# Editing a nanobody against a barstar domain-containing protein

The target is a barstar (barnase inhibitor) domain-containing protein.

Target sequence: MIRVLGPEVSIADVVREAQRHGGEVSVVPAGSTKAESIDLFAEVLDFPDWFGRNLDALADCLHDYAEEPHEDGLTRHLVWDGVAQLRREHPDGYEDITSVLEEVTADHDTFVVTVLDR

Starting nanobody, numbered sequentially rather than by an antibody scheme: QVQLQESGGGLVQPGSSLRLSCAASGFTFEVHNMAWVRQAPGKGPEWVSSILNVANIPWYATSVKGRFSISRDNPSKTLYLQMNSLRPEDSAVYYCARAIGVGSSARIKYRGQGTQVTVSS

Computed backbone of the complex, before any changes:
């Protein structure tokens, strides 16, 4: 399950809230296109050099990211920030990526996603 | 290739200030969280401070809050740590690091060679 928050929400407040519940917080900026956005996930989350740069590869690498060892009871929170331009100009790409994010969160109850629609 | 080069360390007296710099290359600096980690002889690494890739939001370990200030300059791909009111227990090798996440739970994927800070009377 992912949550989508509007532009009025401070990213600092989102990050602080996520850290109060424990665990790791990472912020990935959205790109202006689907391809650029996929590349930004790979860059920020340090995906392997052989990353295929497509939705199936994104899903595979996010599953691996969500499965990496961490302390019991802690969450891994990913903030996808700045999606408004992508959603407006490339709505199919936005939906494709959010569908991957929802899939990974459904499979990993300690992996949490917040989307900042700004 | 990710490269991180720290500088600015030295031998100083208690109460002194130092400013550490870290020159980064080989990656898109502005999209990564950055951190300072220190390691004293015979001890494990200790997270000192992080700075978020978005809005440059800083985080500090309790032991340094109010005395240290982290900053970054994305155009010059440089990370800084201003250390004020230095104490003997701050003596360590300080490493600039590229991190996933923020705070003490952040994962350090890459770090530099380090710069020595020694605080001694």
């Amino acid at each position: 399950m992912i949550r989508v928050l509007g532009p009025e929400v401070s990213i600092a407040d989102v990050v602080r809230e996520a850290q109060r519940h424990g665990g790791e917080v990472s912020v990935v900026p959205a790109g202006s296109t689907k391809a650029e956005s996929i590349d930004l996930f790979a860059e920020v989350l340090d995906f392997p050099d052989w990353f295929g740069r497509n939705l199936d590869a994104l899903a595979d690498c996010l599953h691996d990211y969500a499965e990496e060892p961490h302390e019991d009871g802690l969450t891994r929170h990913l903030v996808w920030d700045g999606v408004a331009q992508l959603r407006r100009e490339h709505p199919d790409g936005y939906e494709d990526i959010t569908s991957v994010l929802e899939e990974v969160t459904a499979d990993h109850d300690t992996f949490v996603v917040t989307v900042l629609d700004r | 290739q990710v490269q991180l080069q720290e500088s600015g360390g030295g031998l100083v007296q208690p109460g002194s200030s130092l400013r550490l710099s870290c020159a980064a290359s080989g990656f898109t600096f502005e999209v990564h969280n950055m951190a300072w980690v220190r390691q004293a002889p015979g001890k494990g690494p200790e997270w000192v401070s992080s700075i978020l890739n978005v809005a440059n939001i800083p985080w500090y370990a309790t032991s340094v809050k109010g005395r240290f200030s982290i900053s970054r300059d994305n155009p010059s791909k440089t990370l800084y740590l201003q250390m004020n009111s230095l104490r003997p227990e701050d003596s360590a090798v300080y490493y600039c690091a590229r991190a996933i996440g923020v705070g003490s739970s952040a994962r350090i994927k890459y770090r530099g060679q380090g710069t020595q800070v020694t605080v001694s009377s």

All structures and outcomes described here were predicted by computation, and none was measured.

## Design 1: Ser105Arg

With Ser105Arg in place in CDR3, the target was predicted to be engaged about as well as by the parent, here the starting nanobody. Serine had only grazed the target's Gly23 and Glu24. The longer arginine reached the target's Leu74 and formed a salt bridge with its Glu71. The cost of ordering and desolvating a flexible, charged side chain may have cancelled that gain. The edit was not kept.

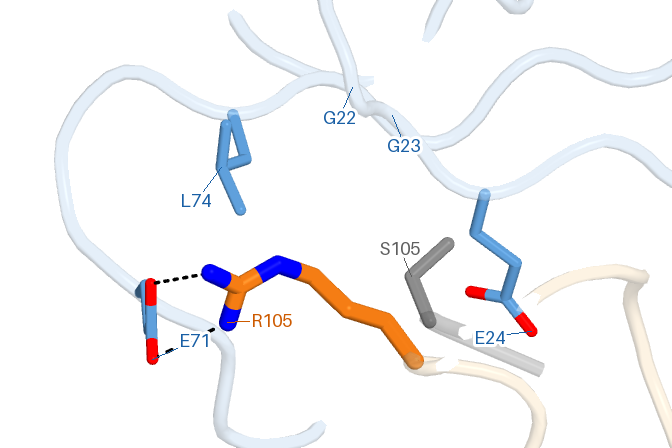
Ser105Arg, with the old side chain in gray, the new one in orange, and target residues Gly23, Glu24, Glu71 and Leu74 in blue. Each close-up shows one of several predicted models, with close polar atoms joined by dashes; the discussion ignores those that don't recur across predictions.

## Design 2: Phe27Asn and Trp59Met

Together, Phe27Asn in CDR1 and Trp59Met in CDR2 decreased the binder's predicted affinity. Methionine still lay against the target's Val15 and Gln19 but lacked tryptophan's hydrogen bond to Gln19, having no equivalent of the indole NH. Phe27 had brushed the target's Glu43, whereas asparagine found no lasting partner. Losing either aromatic side chain could have been responsible, and both were retained.

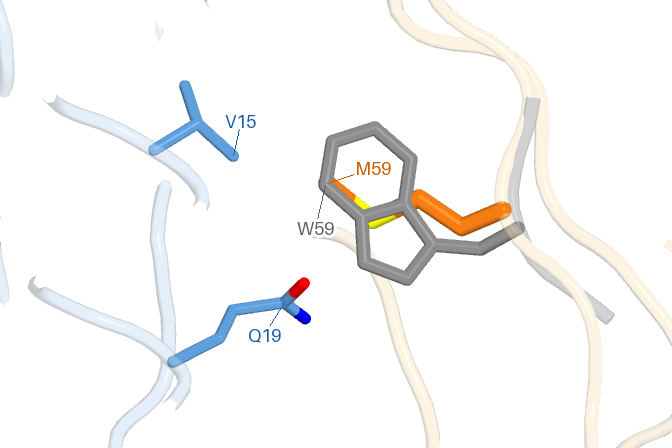
Trp59Met beside the target's Val15 and Gln19.

## Design 3: Asn53Met and Ile100Tyr

Carrying Asn53Met in CDR2 and Ile100Tyr in CDR3, the binder was expected to attach far less firmly. In the parent, Asn53 hydrogen-bonded to the backbone of the target's Val27, and Ile100 nestled against the target's Leu45 and Tyr65. The edited binder could not be placed reliably, so its contacts were unknown. A lost hydrogen bond or crowding by the larger tyrosine were only possible explanations. The parent stood.

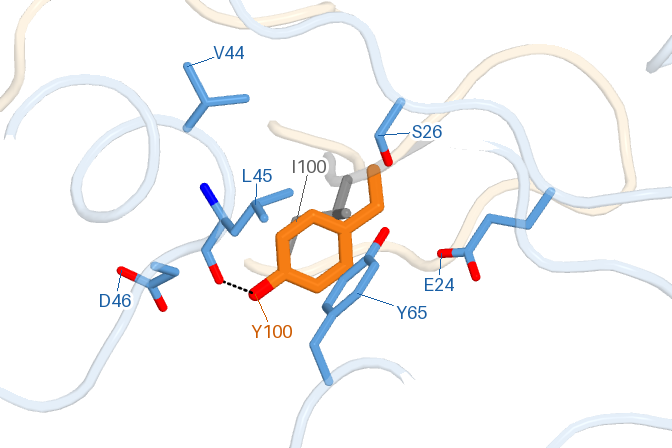
Ile100Tyr among target residues including Leu45, Asp46 and Tyr65.

## Design 4: Gly101Arg and Ser105Thr

With Gly101Arg and Ser105Thr in CDR3, computed binding came out about equal to the parent's. Gly101's backbone hydrogen bond to the target's Ser26 gave way to arginine salt bridges with the target's Glu24 and Glu68. Thr105 hydrogen-bonded to that same Glu24 and touched the target's His70.

However, the binder's Arg107 lost its bridge to Glu24, and its Arg98 lost one to the target's Asp46. The new contacts seem to have replaced old ones without a net benefit, and neither edit was kept.

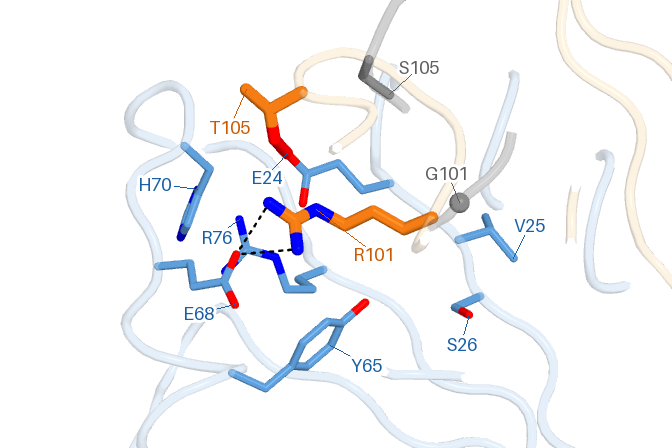
Gly101Arg and Ser105Thr with the target's Glu24, Ser26, Tyr65, Glu68, His70 and Arg76.

## Design 5: Thr28Ile and Glu30Ser

Given Thr28Ile and Glu30Ser in CDR1, predicted binding rose. Ile28 preserved threonine's backbone hydrogen bond to the target's Glu43 and also leaned against that residue, whose carbon stem can accommodate a nonpolar neighbour. The binder's His32 gained contact with the target's Val44. Position 30 had no steady partner before or after, though removing a negative charge might suit this acidic region. The credit could not be divided, and both edits entered the new parent.

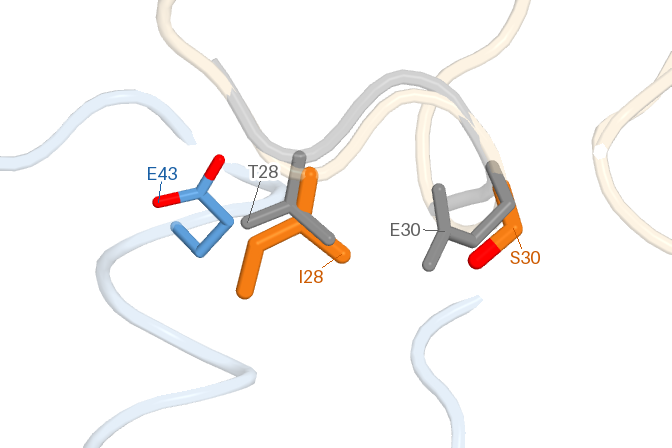
Thr28Ile and Glu30Ser with the target's Glu43.

## Design 6: Arg107Lys

If tested, Arg107Lys in CDR3 was expected to come out behind the parent. Arginine had bridged to the target's Glu24 and Glu68 and rested on its Tyr65, despite the like charge of the target's Arg76 nearby. Lysine held only Glu68, and the binder's Val102 lost its backbone hydrogen bond to the target's Gln19. Charge alone was apparently insufficient here: arginine's broad guanidinium group can span partners that lysine's small amine cannot. Arginine stayed.

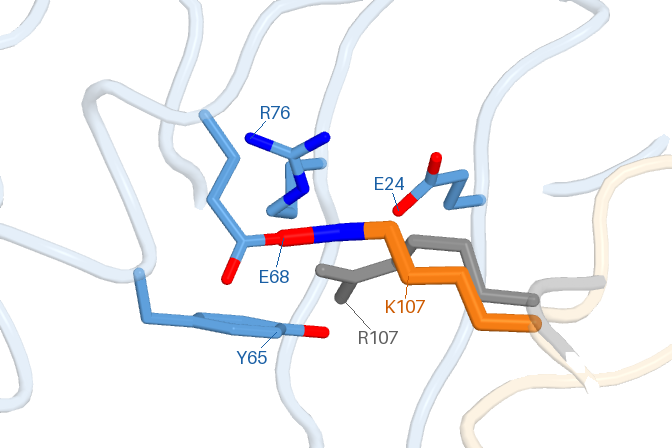
Arg107Lys with the target's Glu24, Tyr65, Glu68 and Arg76.

## Design 7: Arg107Phe and Tyr110Lys

With Arg107Phe and Tyr110Lys in CDR3, the target was predicted to be engaged far worse than by the parent. Phenylalanine lay against the target's Glu68 and Arg76 but could form no salt bridges. Lys110 gave up tyrosine's faint contact with the target's Asp46, and the binder's Val102 came away from the target's Gln19. This again suggested a need for arginine at 107, although Tyr110Lys may have contributed. Both edits were dropped.

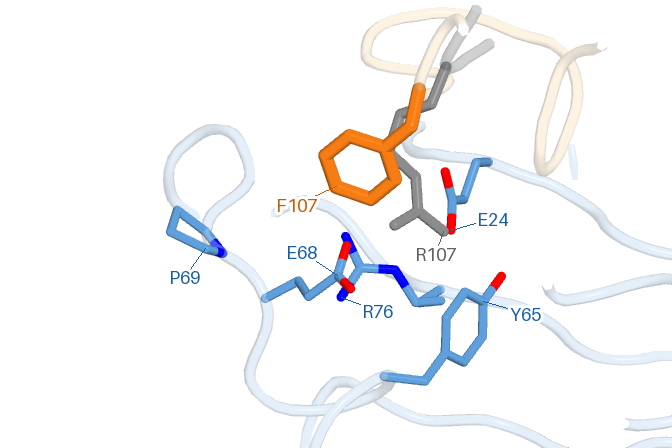
Arg107Phe with the target's Glu24, Tyr65, Glu68, Pro69 and Arg76.

## Design 8: Phe27Glu and Arg107Lys

Combining Phe27Glu in CDR1 with Arg107Lys in CDR3 greatly decreased the modelled affinity. Lysine again bridged only to the target's Glu68, and Glu27 made no lasting contact. The binder's Arg98 gained a hydrogen bond to the backbone of the target's Glu43, but CDR1 lost Ile28's hydrogen bond to that residue, Val31's contact with target Pro29 and His32's with target Val44.

Since Arg107Lys alone had cost less, Phe27Glu appeared to add harm, perhaps because phenylalanine supports the loop's shape. The parent was unchanged.

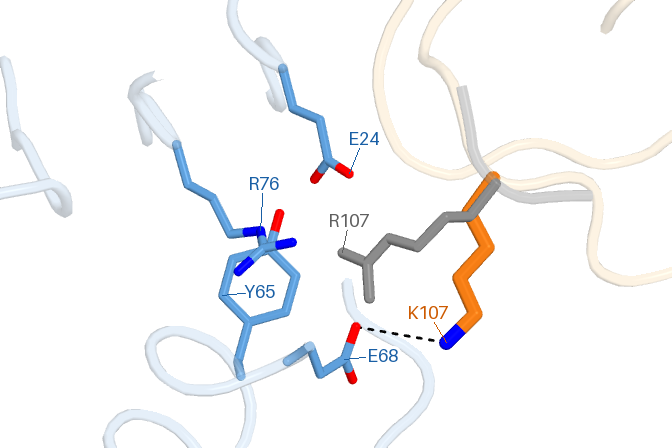
Arg107Lys beside target residues Glu24, Tyr65, Glu68 and Arg76.

## Design 9: His32Phe

Carrying His32Phe in CDR1, the binder was predicted to attach much less firmly. Phenylalanine still met the target's Glu43 and Val44, but its ring had no nitrogen to reproduce histidine's hydrogen bond to Glu43. The binder's Ile28 also lost its hold on that glutamate, and Arg98 its salt bridge to the target's Asp46. Histidine's polar ring probably helps position this whole part of the interface, and it was retained.

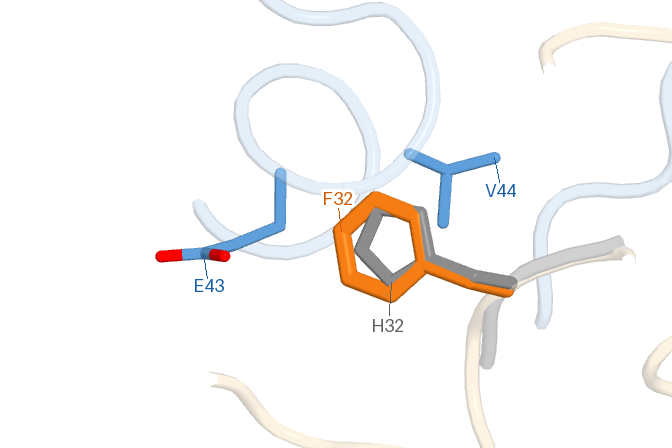
His32Phe against the target's Glu43 and Val44.

## Design 10: Ile57Leu and Ser105Gly

With Ile57Leu in CDR2 and Ser105Gly in CDR3, modelled binding came out roughly level with the parent's. Leucine sat against the target's Ala12 just as isoleucine had. Glycine, like serine, only skimmed the surface around the target's Glu24. Both positions seemed tolerant of these modest changes, and the pair was not carried forward.

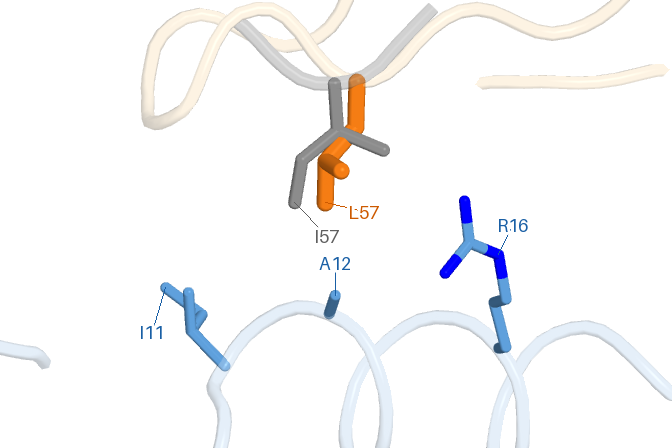
Ile57Leu near the target's Ile11, Ala12 and Arg16.

## Design 11: Phe27Arg and Ser105Asn

Given Phe27Arg in CDR1 and Ser105Asn in CDR3, computed binding dropped. Asn105 remained at the fringe, while Arg27 made fuller contact with the target's Glu43 than phenylalanine had. Yet the binder's Ile28, Val31 and His32 lost the same contacts as in Design 8. Similar losses with opposite charges at position 27 suggested a structural role for phenylalanine, though it was never edited alone. Neither edit was kept.

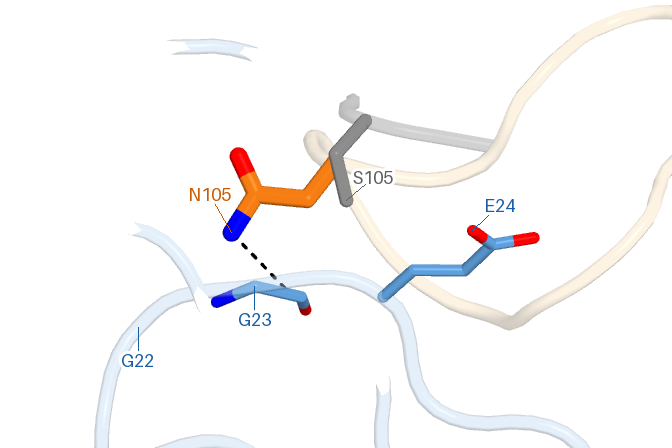
Ser105Asn near the target's Gly22, Gly23 and Glu24.

## Design 12: Ala55Glu and Ile57Leu

The CDR2 pair Ala55Glu and Ile57Leu was expected to come out ahead of the parent if tested. Alanine had scarcely reached the target's Ile11, whereas glutamate lay along it and formed a salt bridge with the target's Arg118. Leu57 kept the contact with target Ala12, and the binder's Ser105 gained a hydrogen bond to the backbone of target Gly23.

Glu55 was the likelier contributor, as Ile57Leu had been part of a neutral pair in Design 10, but it was not tried alone. Both edits joined the parent.

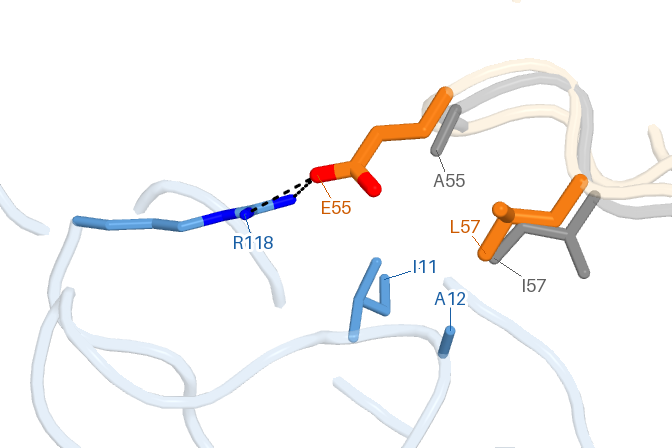
Ala55Glu and Ile57Leu with the target's Ile11, Ala12 and Arg118.

## Design 13: Val31Ile and Val102Ile

With Val31Ile in CDR1 and Val102Ile in CDR3, predicted engagement of the target was far worse than the parent's. Ile31 stayed on the target's Val44 but traded its Pro29 for its Glu43, while the binder's Ile28 lost Glu43 and His32 lost Val44. Ile102 kept the backbone pairing with the target's Val25 and added side-chain contact there, but lost the hydrogen bond to target Gln19. Even slightly larger side chains apparently disturbed the fit, and both valines stayed.

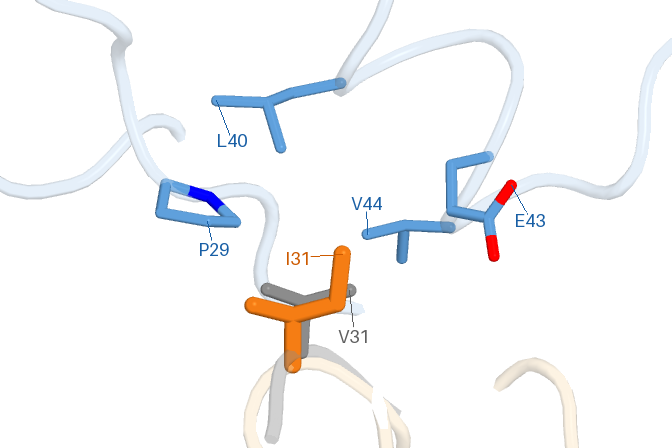
Val31Ile among the target's Pro29, Leu40, Glu43 and Val44.

## Design 14: Val31Ile

On its own, Val31Ile decreased the binder's computed affinity. Isoleucine again shifted from the target's Pro29 to its Glu43, and the binder's Ile28 again lost its contacts with that glutamate, suggesting a space sized for valine. The setback was smaller than in Design 13, implying that Val102Ile had added to the damage there. The edit was discarded.

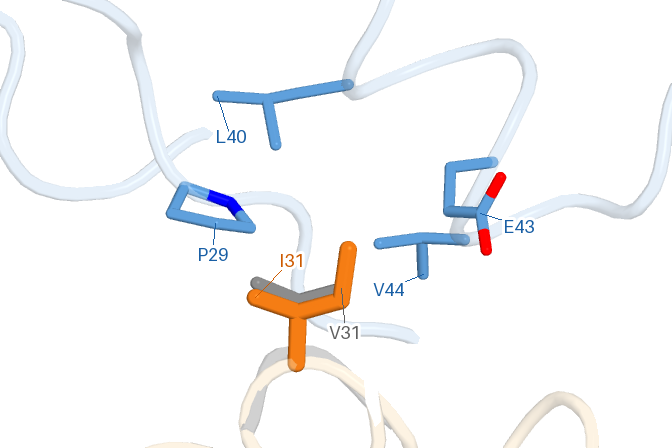
Val31Ile with target residues Pro29, Leu40, Glu43 and Val44.

## Design 15: Ala99Thr

Carrying Ala99Thr in CDR3, the binder was predicted to attach more firmly. Neither residue at 99 touched the target steadily. The binder's Ile100 gained contact with the target's Glu24, but hydrogen bonds from Gly101, Val102 and Ser105 to the target's Ser26, Val25 and Gly23, respectively, disappeared. These contacts did not explain the gain, although threonine may have altered how the loop settled. This design became the parent.

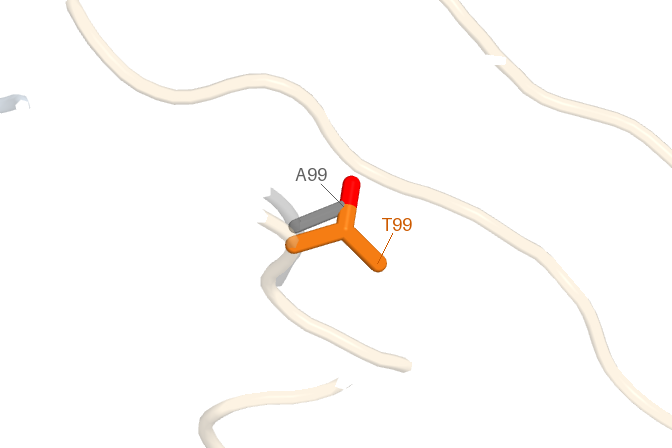
Ala99Thr, with no target residue near enough to be drawn.

## Design 16: Val31Ala and Arg98Thr

With Val31Ala in CDR1 and Arg98Thr in CDR3, modelled binding came out far weaker than the parent's. Where valine had fitted against the target's Pro29 and Val44, alanine merely grazed its Glu43 and Val44. The short, neutral Thr98 lost the salt bridge to the target's Asp46. Backbone hydrogen bonds returned at the binder's Gly101 and Val102 but evidently did not compensate. Either edit could have dominated, and neither was kept.

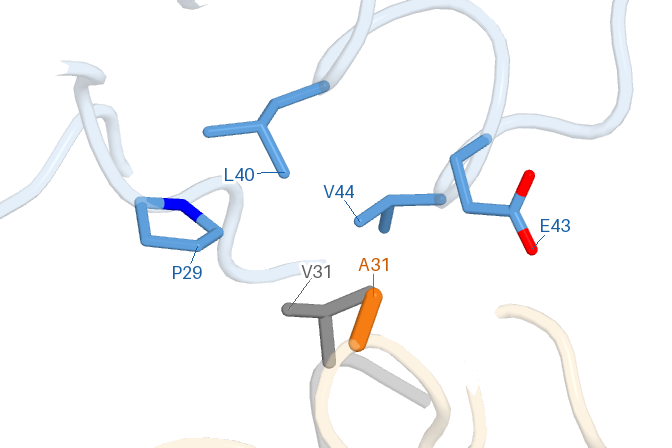
Val31Ala among the target's Pro29, Leu40, Glu43 and Val44.

## Design 17: Val31Ile

Given Val31Ile, now on the parent containing Thr99, predicted binding dropped steeply. Isoleucine once more exchanged the target's Pro29 for its Glu43, and the binder's Ile100 lost contact with target Glu24. This time the binder's Ile28 kept its contacts, so their earlier loss could not be the whole explanation. What every replacement of Val31 shared, larger or smaller, was separation from Pro29. Valine remained.

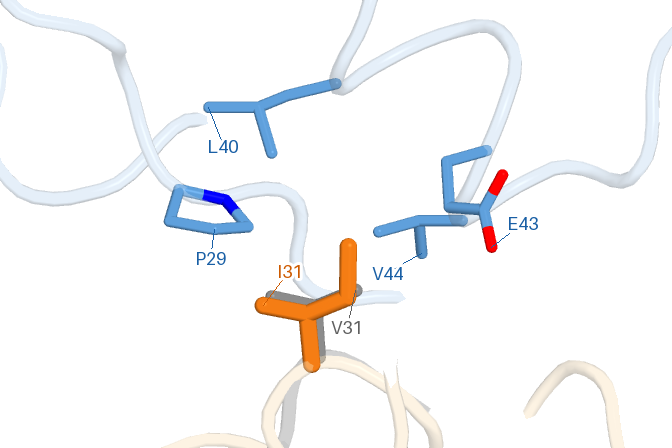
Val31Ile beside the target's Pro29, Leu40, Glu43 and Val44.

## Design 18: Ile28Thr and Glu55Ala

If tested, the reversions Ile28Thr in CDR1 and Glu55Ala in CDR2 were expected to fall far behind the parent. Thr28 only brushed the target's Glu43, while Ala55 lost the salt bridge to the target's Arg118 and most of the contact with its Ile11. The binder's Val31 and His32 also slipped off target Pro29 and Val44, respectively. This supported the joint value of Ile28 and Glu55 without separating their shares, and both stayed.

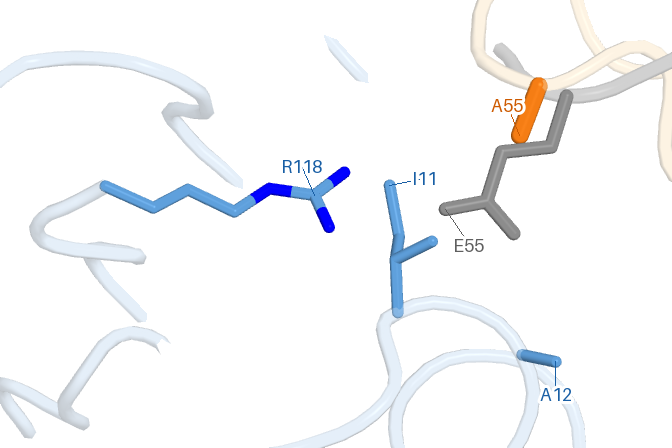
Glu55Ala with the target's Ile11, Ala12 and Arg118.

## The final design

The best overall was Design 15, which carried Thr28Ile, Glu30Ser, Ala55Glu, Ile57Leu and Ala99Thr. It had a confidently modelled interface and was predicted to bind far better than the starting nanobody.

Final sequence: QVQLQESGGGLVQPGSSLRLSCAASGFIFSVHNMAWVRQAPGKGPEWVSSILNVENLPWYATSVKGRFSISRDNPSKTLYLQMNSLRPEDSAVYYCARTIGVGSSARIKYRGQGTQVTVSS

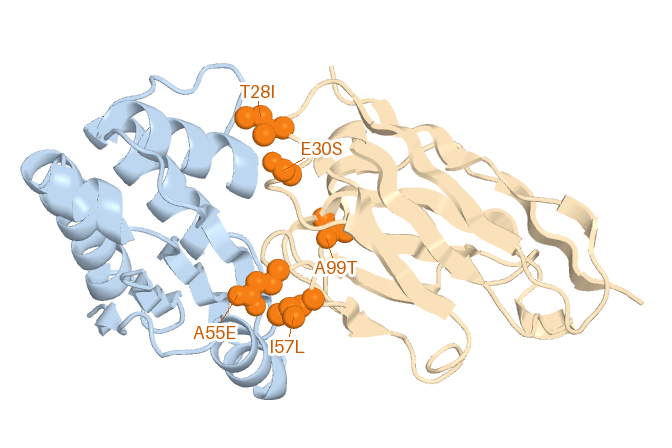
The whole final complex, with the target in pale blue, the binder in pale orange and the side chains that differ from the start as orange spheres.

## What this target wants from a binder

In CDR1, the predictions favored a close fit around the target's Pro29, Glu43 and Val44: nonpolar Ile28, a side chain of valine's size at 31, and hydrogen-bonding His32, probably supported by Phe27.

In CDR2, they favored hydrophobic Leu52, Val54, Leu57 and Trp59 over the target's Ile11, Ala12, Val15 and Val27. Around that patch, Asn53 and Trp59 supplied hydrogen bonds, and acidic Glu55 paired with the target's Arg118.

In CDR3, they favored positive side chains facing acidic ones: Arg98 and Lys109 at the target's Asp46, and specifically arginine at 107 for its Glu24 and Glu68. The best design also had Ile100 against target Leu45 and Tyr65, Val102's backbone bonded to target Gln19, and Thr99, which seemed to act indirectly.

The predictions argued against resizing Val31, making His32 nonpolar or replacing Arg107. Paired edits that removed Phe27, Asn53, Trp59, Arg98, Ile100 or Val102 also fared poorly. Designs with extra salt bridges from positions 101 or 105 gained nothing, so a new contact was best judged alongside what happened to the rest of the interface.